# Fitting a nanobody to acylphosphatase

How can one binding surface suit both greasy and charged side chains? This site on acylphosphatase sets methionines and phenylalanines beside arginines, lysines and an aspartate. Covering nonpolar groups is generally favorable, but stripping water from neighboring charges has a cost unless they find new partners.

Nothing here is measured: all structures and effects on binding are computed predictions.

Target sequence: MKKRLEAKVYGRVQVVMFRDFTQRNARKLGLTGFARNETDGTVWVVAEGEEEKLKLLLAKLNRGPMFARVEEVEIEWKEPSGKFRDFAIEYAN

Starting nanobody: ELQLVESGGGLVQAGGSLTVSCAASGRTSSIYSSGWSRQAPGKERELVAGITDRGLTDYADTVKGRFTISRDNAKNTLYLQMNSLKPEDTAMYYCAAQLEINDLDYEIYWGQGTQVTVSG

Modelled complex:
């Protein structure tokens, strides 16, 4: 079943390795969407695809790569827009 | 399995420079990222610098502008160039690597460390 996961990631997470880690795992899972640094210090992650794969991505976000410290992940489940063709890193700076 | 061996630590005067190295052997093709952490006596281990297999780098604020991480893929060797060293940089420096083992998980491997002591 196709779904949309929206995640707000808190912690020491605005590092290039966190967004790179997110993109690589999303692509491996066949998910589309993006990750973006936000001005409040969080990372916004939007992912669309199979619900089971989105749950796997969520587990990866909670763990994070070695050079990030993930403190909290707030999520919402939504209907997919279907407009993403890949998983992108959006650059805030 | 992966093995990491640090070298190049030593005693250096404040304001000086030092390069530490980390040689990797074993499952080096699975390394997603690698980097350096340090631990001073009585303190928690802190991340210093990291580099991905694509060459993207991150640095702790305390070392930005003074330290440079780099990697020689042909030699499977990670470097940390440390310039403008301060007494507070004194620590055991540990090499670390993150390996992907499947779609769901990864492992982190650590070396034994190399001591850097900054006097003056």
């Amino acid at each position: 079943m196709k779904k949309r996961l929206e995640a707000k990631v808190y912690g020491r997470v605005q590092v290039v390795m966190f967004r790179d880690f997110t993109q690589r795992n999303a692509r491996k899972l066949g998910l589309t969407g993006f990750a973006r640094n936000e001005t409040d210090g969080t990372v916004w992650v939007v992912a669309e695809g199979e619900e089971e794969k989105l749950k796997l991505l969520l587990a990866k976000l909670n763990r994070g790569p070695m050079f990030a410290r993930v403190e909290e992940v707030e999520i919402e489940w939504k209907e997919p827009s279907g407009k993403f063709r890949d998983f992108a890193i959006e650059y805030a700076n | 399995e992966l093995q990491l061996v640090e070298s190049g630590g030593g005693l250096v005067q404040a304001g000086g420079s030092l390069t530490v190295s980390c040689a990797a052997s074993g499952r080096t093709s699975s390394i997603y990222s690698s980097g350096w952490s340090r631990q001073a006596p009585g303190k928690e281990r802190e991340l210093v610098a990291g580099i991905t297999d694509r060459g993207l780098t991150d640095y702790a604020d305390t070392v930005k502008g003074r330290f440079t991480i780099s990697r020689d893929n042909a030699k499977n060797t990670l470097y940390l160039q440390m310039n403008s060293l301060k007494p507070e940089d004194t620590a055991m420096y540990y090499c670390a690597a993150q390996l992907e083992i499947n779609d769901l998980d990864y492992e982190i491997y650590w070396g034994q460390g190399t001591q850097v002591t900054v006097s003056g």

Residues are numbered sequentially along each chain, without an antibody numbering scheme. Mutations are always in the binder, and each candidate is made from and compared with the template, the best design so far.

## Candidate 1

What does Y32W, a larger ring in CDR1, do?

Prediction: The candidate scores about level with the template, which stays. Binder Tyr32 hydrogen-bonds to target Asp20 and rests against Arg24. Tryptophan keeps the Arg24 contact and exchanges the hydrogen bond for contact with target Phe21, so gain and loss may cancel.

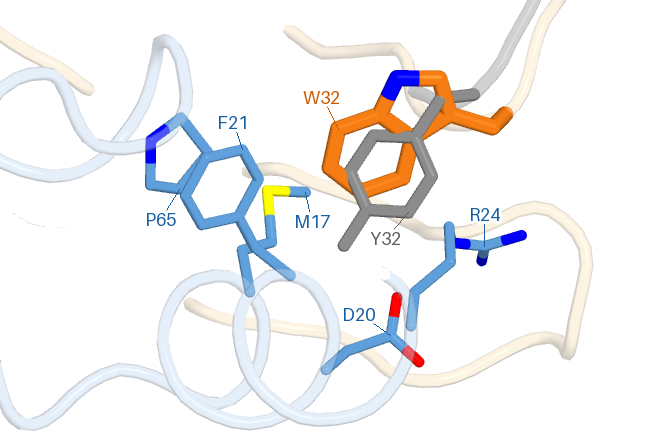
Y32W near target Asp20, Phe21 and Arg24, with the old side chain gray, the new one orange and target residues blue. Dashes in these pictures mark polar contacts in a single prediction; the text follows the consensus of the predictions, so the two can differ.

## Candidate 2

How does D58R, a charge reversal in CDR2, fare?

Prediction: It scores below the template and is dropped. Binder Asp58 touches target Val15 and Val16 and hydrogen-bonds to the backbone of Val16 and Met17. Arginine lies against Met17, loses those bonds and brings its positive charge near target Arg19. Repulsion and the lost bonds are both plausible costs.

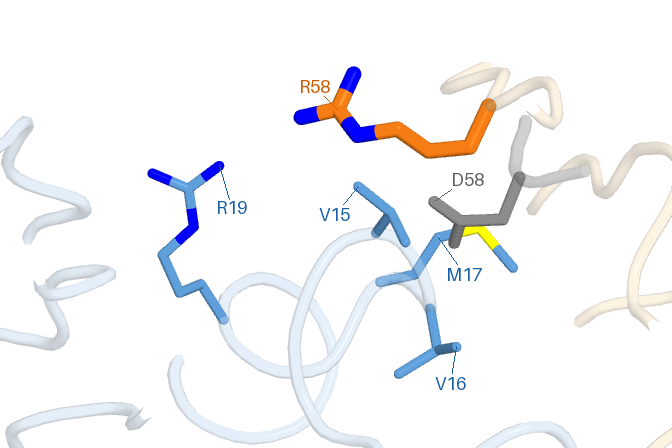
D58R beside target Val15, Val16, Met17 and Arg19.

## Candidate 3

What follows from R54S+D58V+I101V, spanning CDR2 and CDR3?

Prediction: This combination outperforms the template in silico and replaces it. Binder Arg54 forms a salt bridge with target Asp20 but sits near the like-charged Arg24; serine gives up both. Binder Val58 trades aspartate's backbone hydrogen bonds for nonpolar contact with target Met17. Binder position 101 has no lasting contact before or after. Relief of repulsion and a better match to methionine could each help, but their effects cannot be separated.

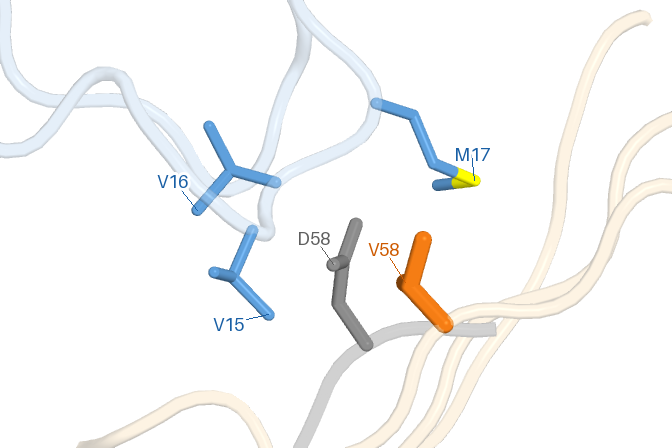
D58V beside target Val15, Val16 and Met17.

## Candidate 4

Where does Y32S+A96V+I108V place the design?

Prediction: It scores about the same, and the template is kept. Binder Ser32 only grazes target Arg24, losing tyrosine's hydrogen bonds to Asp20 and the Phe21 backbone. In CDR3, Val96 still meets target Met66 and Phe67, and Val108 still meets Met66. New contacts elsewhere, including a salt bridge from binder Asp105 to target Arg63, may offset the missing ring.

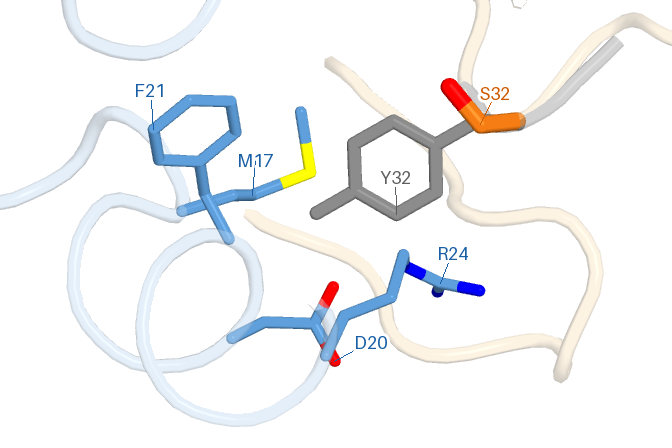
Y32S near target Asp20, Phe21 and Arg24.

## Candidate 5

What is the effect of I51N, which puts an amide in CDR2?

Prediction: The candidate scores above the template, and Asn51 is carried forward. Old and new side chains alike only brush target Met17, so direct contact does not explain the gain. Elsewhere, binder Glu44 gains a salt bridge with target Arg12, while binder Thr52 touches target Asp20 and binder Ser54 hydrogen-bonds to it. The effect may be indirect, through how the loop sits.

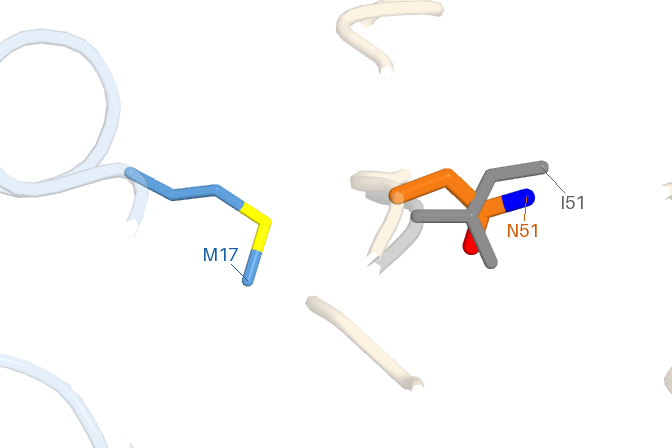
I51N with target Met17.

## Candidate 6

How does S54Q+V58N+L104H compare?

Prediction: It falls far below the template and is set aside. In CDR3, Leu104 nestles against target Asn25, Lys28 and Leu29, its backbone hydrogen-bonded to Lys60. Histidine leaves these for the target's Leu56. Binder Gln54 loses serine's bond to target Asp20, while binder Asn58 stays against target Met17 and bonds to the Val15 backbone. Any of the three mutations could contribute.

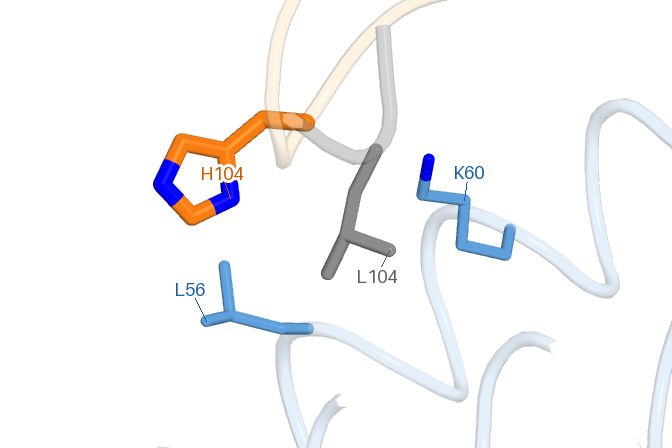
L104H near target Leu56 and Lys60, with the old binder laid onto the new pose.

## Candidate 7

What happens with E100D+L104W+Y106S, all in CDR3?

Prediction: The candidate underperforms heavily in silico, so the template stands. Binder Asp100 preserves glutamate's salt bridges to target Arg24 and Lys28. Binder Trp104, however, abandons leucine's contacts for the target's Leu56. Binder Tyr106 lies against target Phe21 and hydrogen-bonds to Asn25, whereas serine bonds to Lys60 instead. Keeping the charge pairs apparently cannot make up for a disrupted fit against the helices.

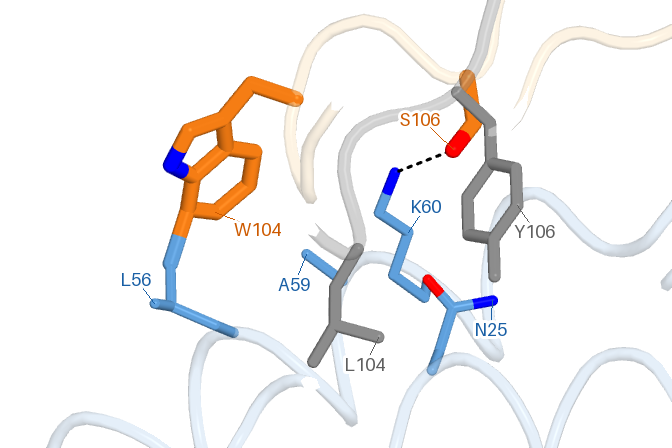
L104W+Y106S near target Asn25, Leu56 and Lys60, with the old binder overlaid on the new pose.

## Candidate 8

What comes of Y32E+A96G+L104H?

Prediction: It scores below the template and is not kept. Binder Glu32 gains a salt bridge to target Lys28 but forfeits tyrosine's contacts with Asp20 and Phe21. Binder Gly96 lacks the methyl group that meets target Met66 and Phe67, and binder His104 only skims the helices where leucine sits closely. The combined losses probably outweigh the new charge pair.

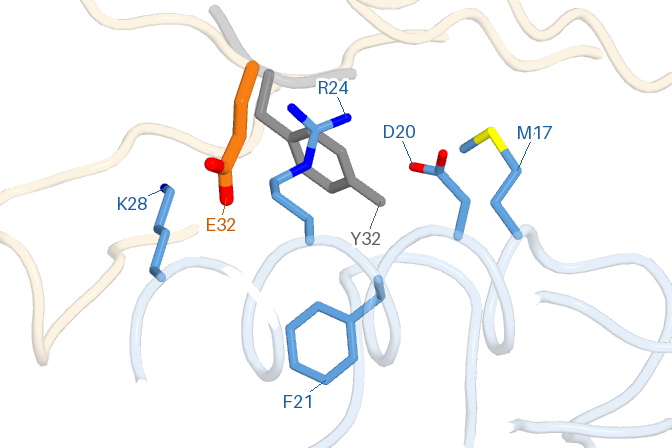
Y32E among target Asp20, Phe21, Arg24 and Lys28.

## Candidate 9

How does G35A+L56F+E100S, one mutation in each CDR, turn out?

Prediction: It scores far below the template and is discarded. In the template, binder Gly35 lies at the edge of target Met66 and Phe67, binder Leu56 touches target Met17 and Asp20, and binder Glu100 pairs with target Arg24 and Lys28. The candidate cannot be placed reliably on the target, so its contacts are unknown. Crowding and loss of the negative charge are possible causes.

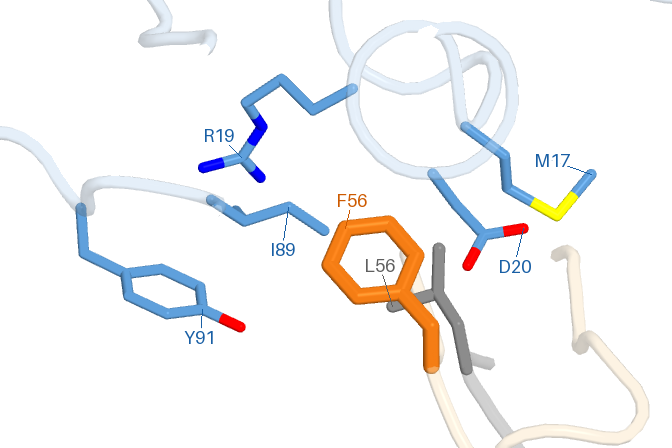
Binder mutation L56F with target Met17, Arg19 and Asp20.

## Candidate 10

What does V58N do on its own?

Prediction: It underperforms by a wide margin in silico, and Val58 stays. Asparagine retains contact with target Met17 and adds a hydrogen bond to the Val15 backbone, but binder Thr52 and Ser54 lose hold of target Asp20. An amide may suit this nonpolar spot poorly or shift CDR2. This mutation alone could account for much of candidate 6's decline.

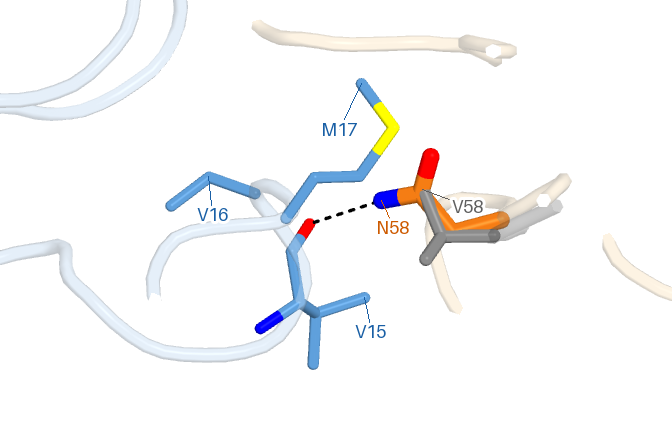
V58N beside target Val15, Val16 and Met17.

## Candidate 11

Where does L56Y+Q98L land?

Prediction: The pair scores far below the template and is left behind. Binder Tyr56 keeps leucine's contacts with target Met17 and Asp20 and adds a hydrogen bond to Arg19. In CDR3, Leu98 still touches target Pro65 and Met66 and reaches Phe21, but cannot make glutamine's hydrogen bond to the Met66 backbone. Leaving that backbone without its partner may be costly, though tyrosine's bulk could also matter.

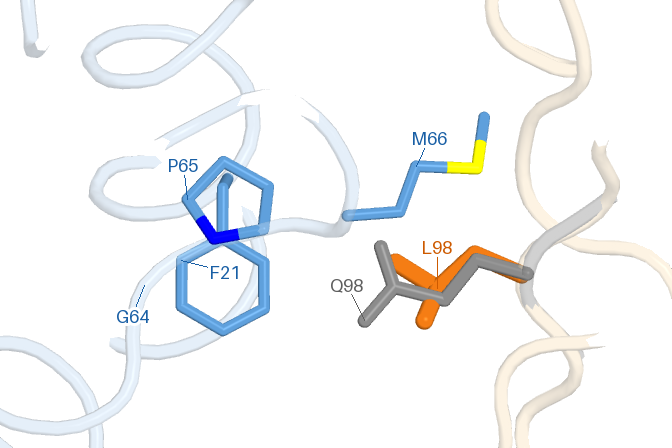
Q98L near target Phe21, Pro65 and Met66.

## Candidate 12

What results from Y106L, an aromatic-to-aliphatic swap?

Prediction: The candidate greatly underperforms in silico, so Tyr106 remains. Leucine still touches target Phe21 but loses both the contact and the hydrogen bond with Asn25. Binder Tyr32 also loses its interactions with target Asp20 and Phe21. This suggests that Tyr106 both engages the helix and helps keep CDR1 seated against it.

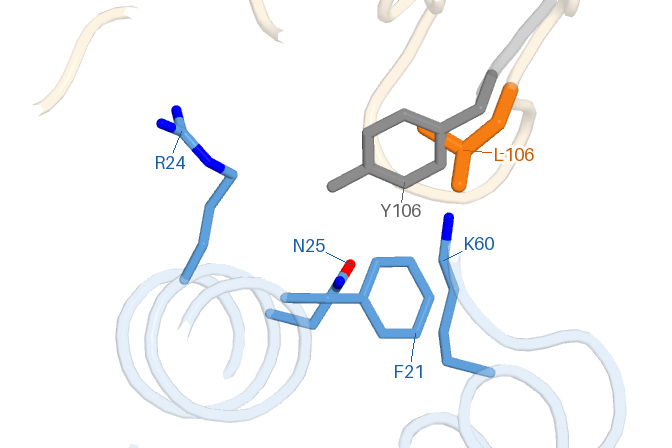
Y106L near target Phe21, Arg24 and Asn25.

## Candidate 13

How does the design respond to the larger side chains of T52M+A96W?

Prediction: It scores far below the template, which is retained. Binder Thr52 ordinarily meets target Met17 and Asp20, and binder Ala96 sits against target Met66 and Phe67. No trustworthy arrangement emerges for the mutated complex. Tryptophan may not fit where alanine does, but there are no new contacts to confirm this, and methionine may share responsibility.

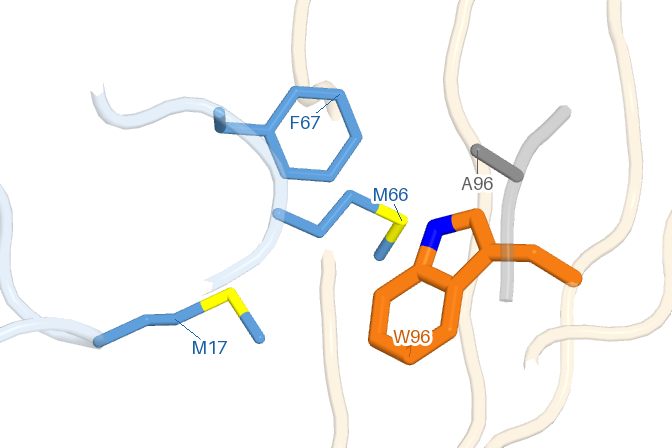
A96W with target Met17, Met66 and Phe67.

## Candidate 14

What does S33I+I108R, in CDR1 and CDR3, bring?

Prediction: The pair outperforms the template in silico, and both mutations are carried forward. Binder Ser33 hardly reaches the target, whereas isoleucine lies against its Met17 and Phe67. Binder Arg108 keeps isoleucine's contact with target Met66, hydrogen-bonds to the Gly64 backbone and runs alongside Arg63 despite their like charges. Framework Trp110 also reaches target Met66. Together these gains seem to outweigh binder Thr52 and Ser54 releasing target Asp20, though neither mutation can be credited alone.

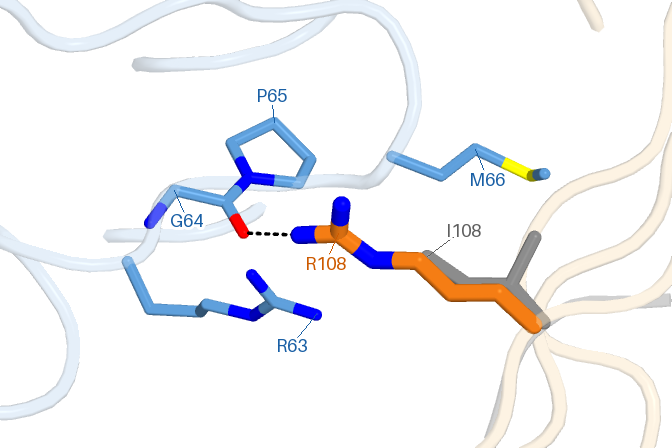
I108R beside target Arg63, Gly64 and Met66.

## Candidate 15

What happens when T52Y puts a ring in CDR2?

Prediction: The design drops far below the template, so Thr52 is kept. Tyrosine maintains threonine's contact with target Met17, adds Asp20 and hydrogen-bonds to the Phe21 backbone. Meanwhile binder Tyr32 loses its bonds to those same Asp20 and Phe21 partners, and binder Ile33 loses target Met17. The new ring appears to compete with CDR1 for the same surface.

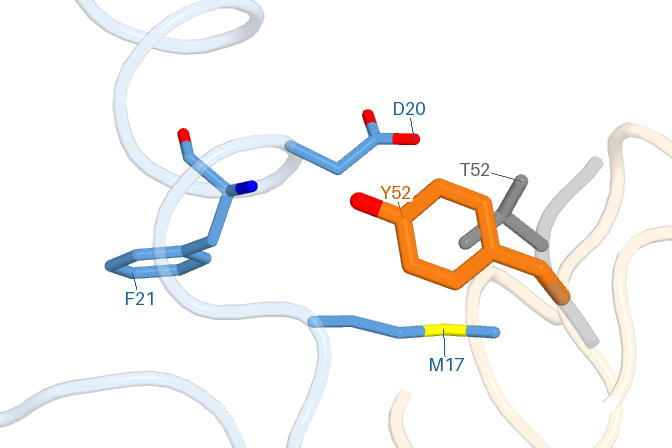
T52Y near target Met17, Asp20 and Phe21.

## Candidate 16

How does A96M+L104K measure up?

Prediction: It underperforms markedly in silico, leaving the template unchanged. Binder Met96 touches target Met66 and Phe67, as alanine does. Binder Lys104 keeps the backbone hydrogen bond to target Lys60 but loses leucine's fit against Asn25, Lys28 and Leu29. A positive side chain probably suits this lysine-flanked patch poorly, although the added bulk at binder position 96 may also count.

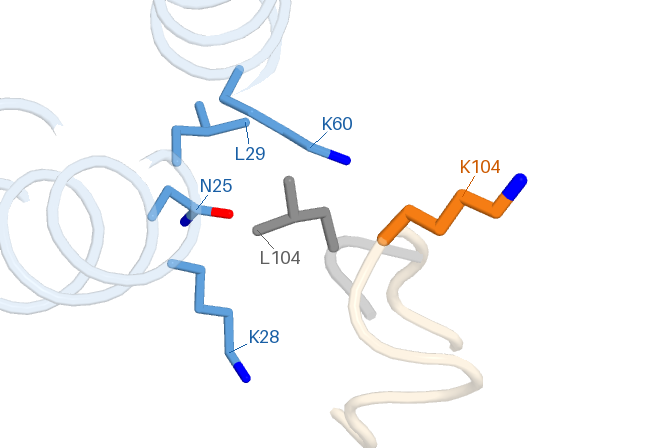
L104K among target Asn25, Lys28, Leu29 and Lys60.

## Candidate 17

What is the outcome of S30G+Q98L+R108Y?

Prediction: The candidate scores far below the template and is not adopted. Binder Ser30, in CDR1, has no persistent target contact, but binder Gln98 and Arg108 hydrogen-bond to the backbone of target Met66 and Gly64, respectively. The new complex is too uncertain to read contacts from. Losing those bonds is a reasonable guess, consistent with candidate 11, which also carries Q98L.

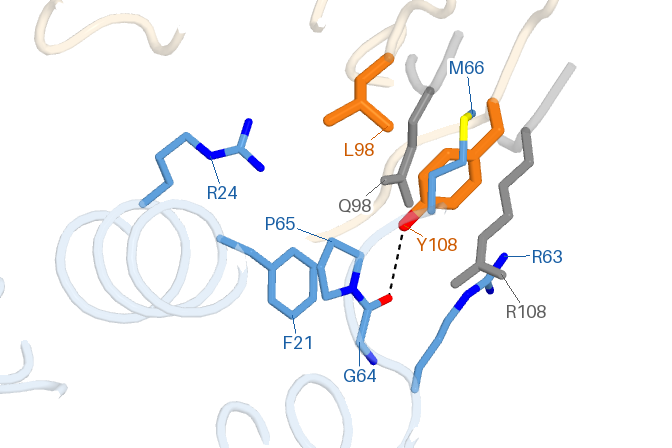
Q98L+R108Y with target Arg63, Gly64, Pro65 and Met66.

## What this target wants

The best design is candidate 14, which carries S33I+I51N+R54S+D58V+I101V+I108R. It scores far above the starting nanobody, and its interface is predicted with confidence.

Final sequence: ELQLVESGGGLVQAGGSLTVSCAASGRTSSIYISGWSRQAPGKERELVAGNTDSGLTVYADTVKGRFTISRDNAKNTLYLQMNSLKPEDTAMYYCAAQLEVNDLDYERYWGQGTQVTVSG

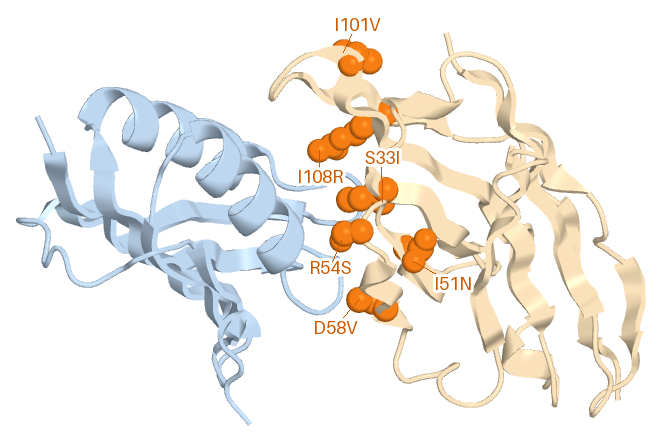
The final complex, with the target pale blue, the binder pale orange and side chains that differ from the start as orange spheres.

The predictions favor nonpolar side chains of modest size over target Met17, Met66 and Phe67, supplied by binder Ile33, Leu47, Leu56, Val58 and Ala96. Beside them, they favor long polar side chains that reach the target loop's backbone, as binder Gln98 and Arg108 do. Much of this evidence comes from combined mutations.

Along the helices, the modelled preference is for tyrosine at binder position 106, against target Phe21 and Asn25, and for leucine at binder position 104, although that one is only varied alongside others. Acidic binder residues Glu44, Asp53, Glu100 and Asp103 pair with the target's arginines and Lys28. Binder position 32 is more forgiving than its contacts suggest, and binder Asn51 is favored despite scarcely meeting the target.

The predictions argue against arginine or asparagine at binder position 58, tyrosine at 52 and leucine at 106. Less directly, they disfavor large side chains at 96, leucine at 98, and histidine, tryptophan or lysine at 104. An added hydrogen bond does not guarantee better predicted binding, especially when neighboring residues lose theirs.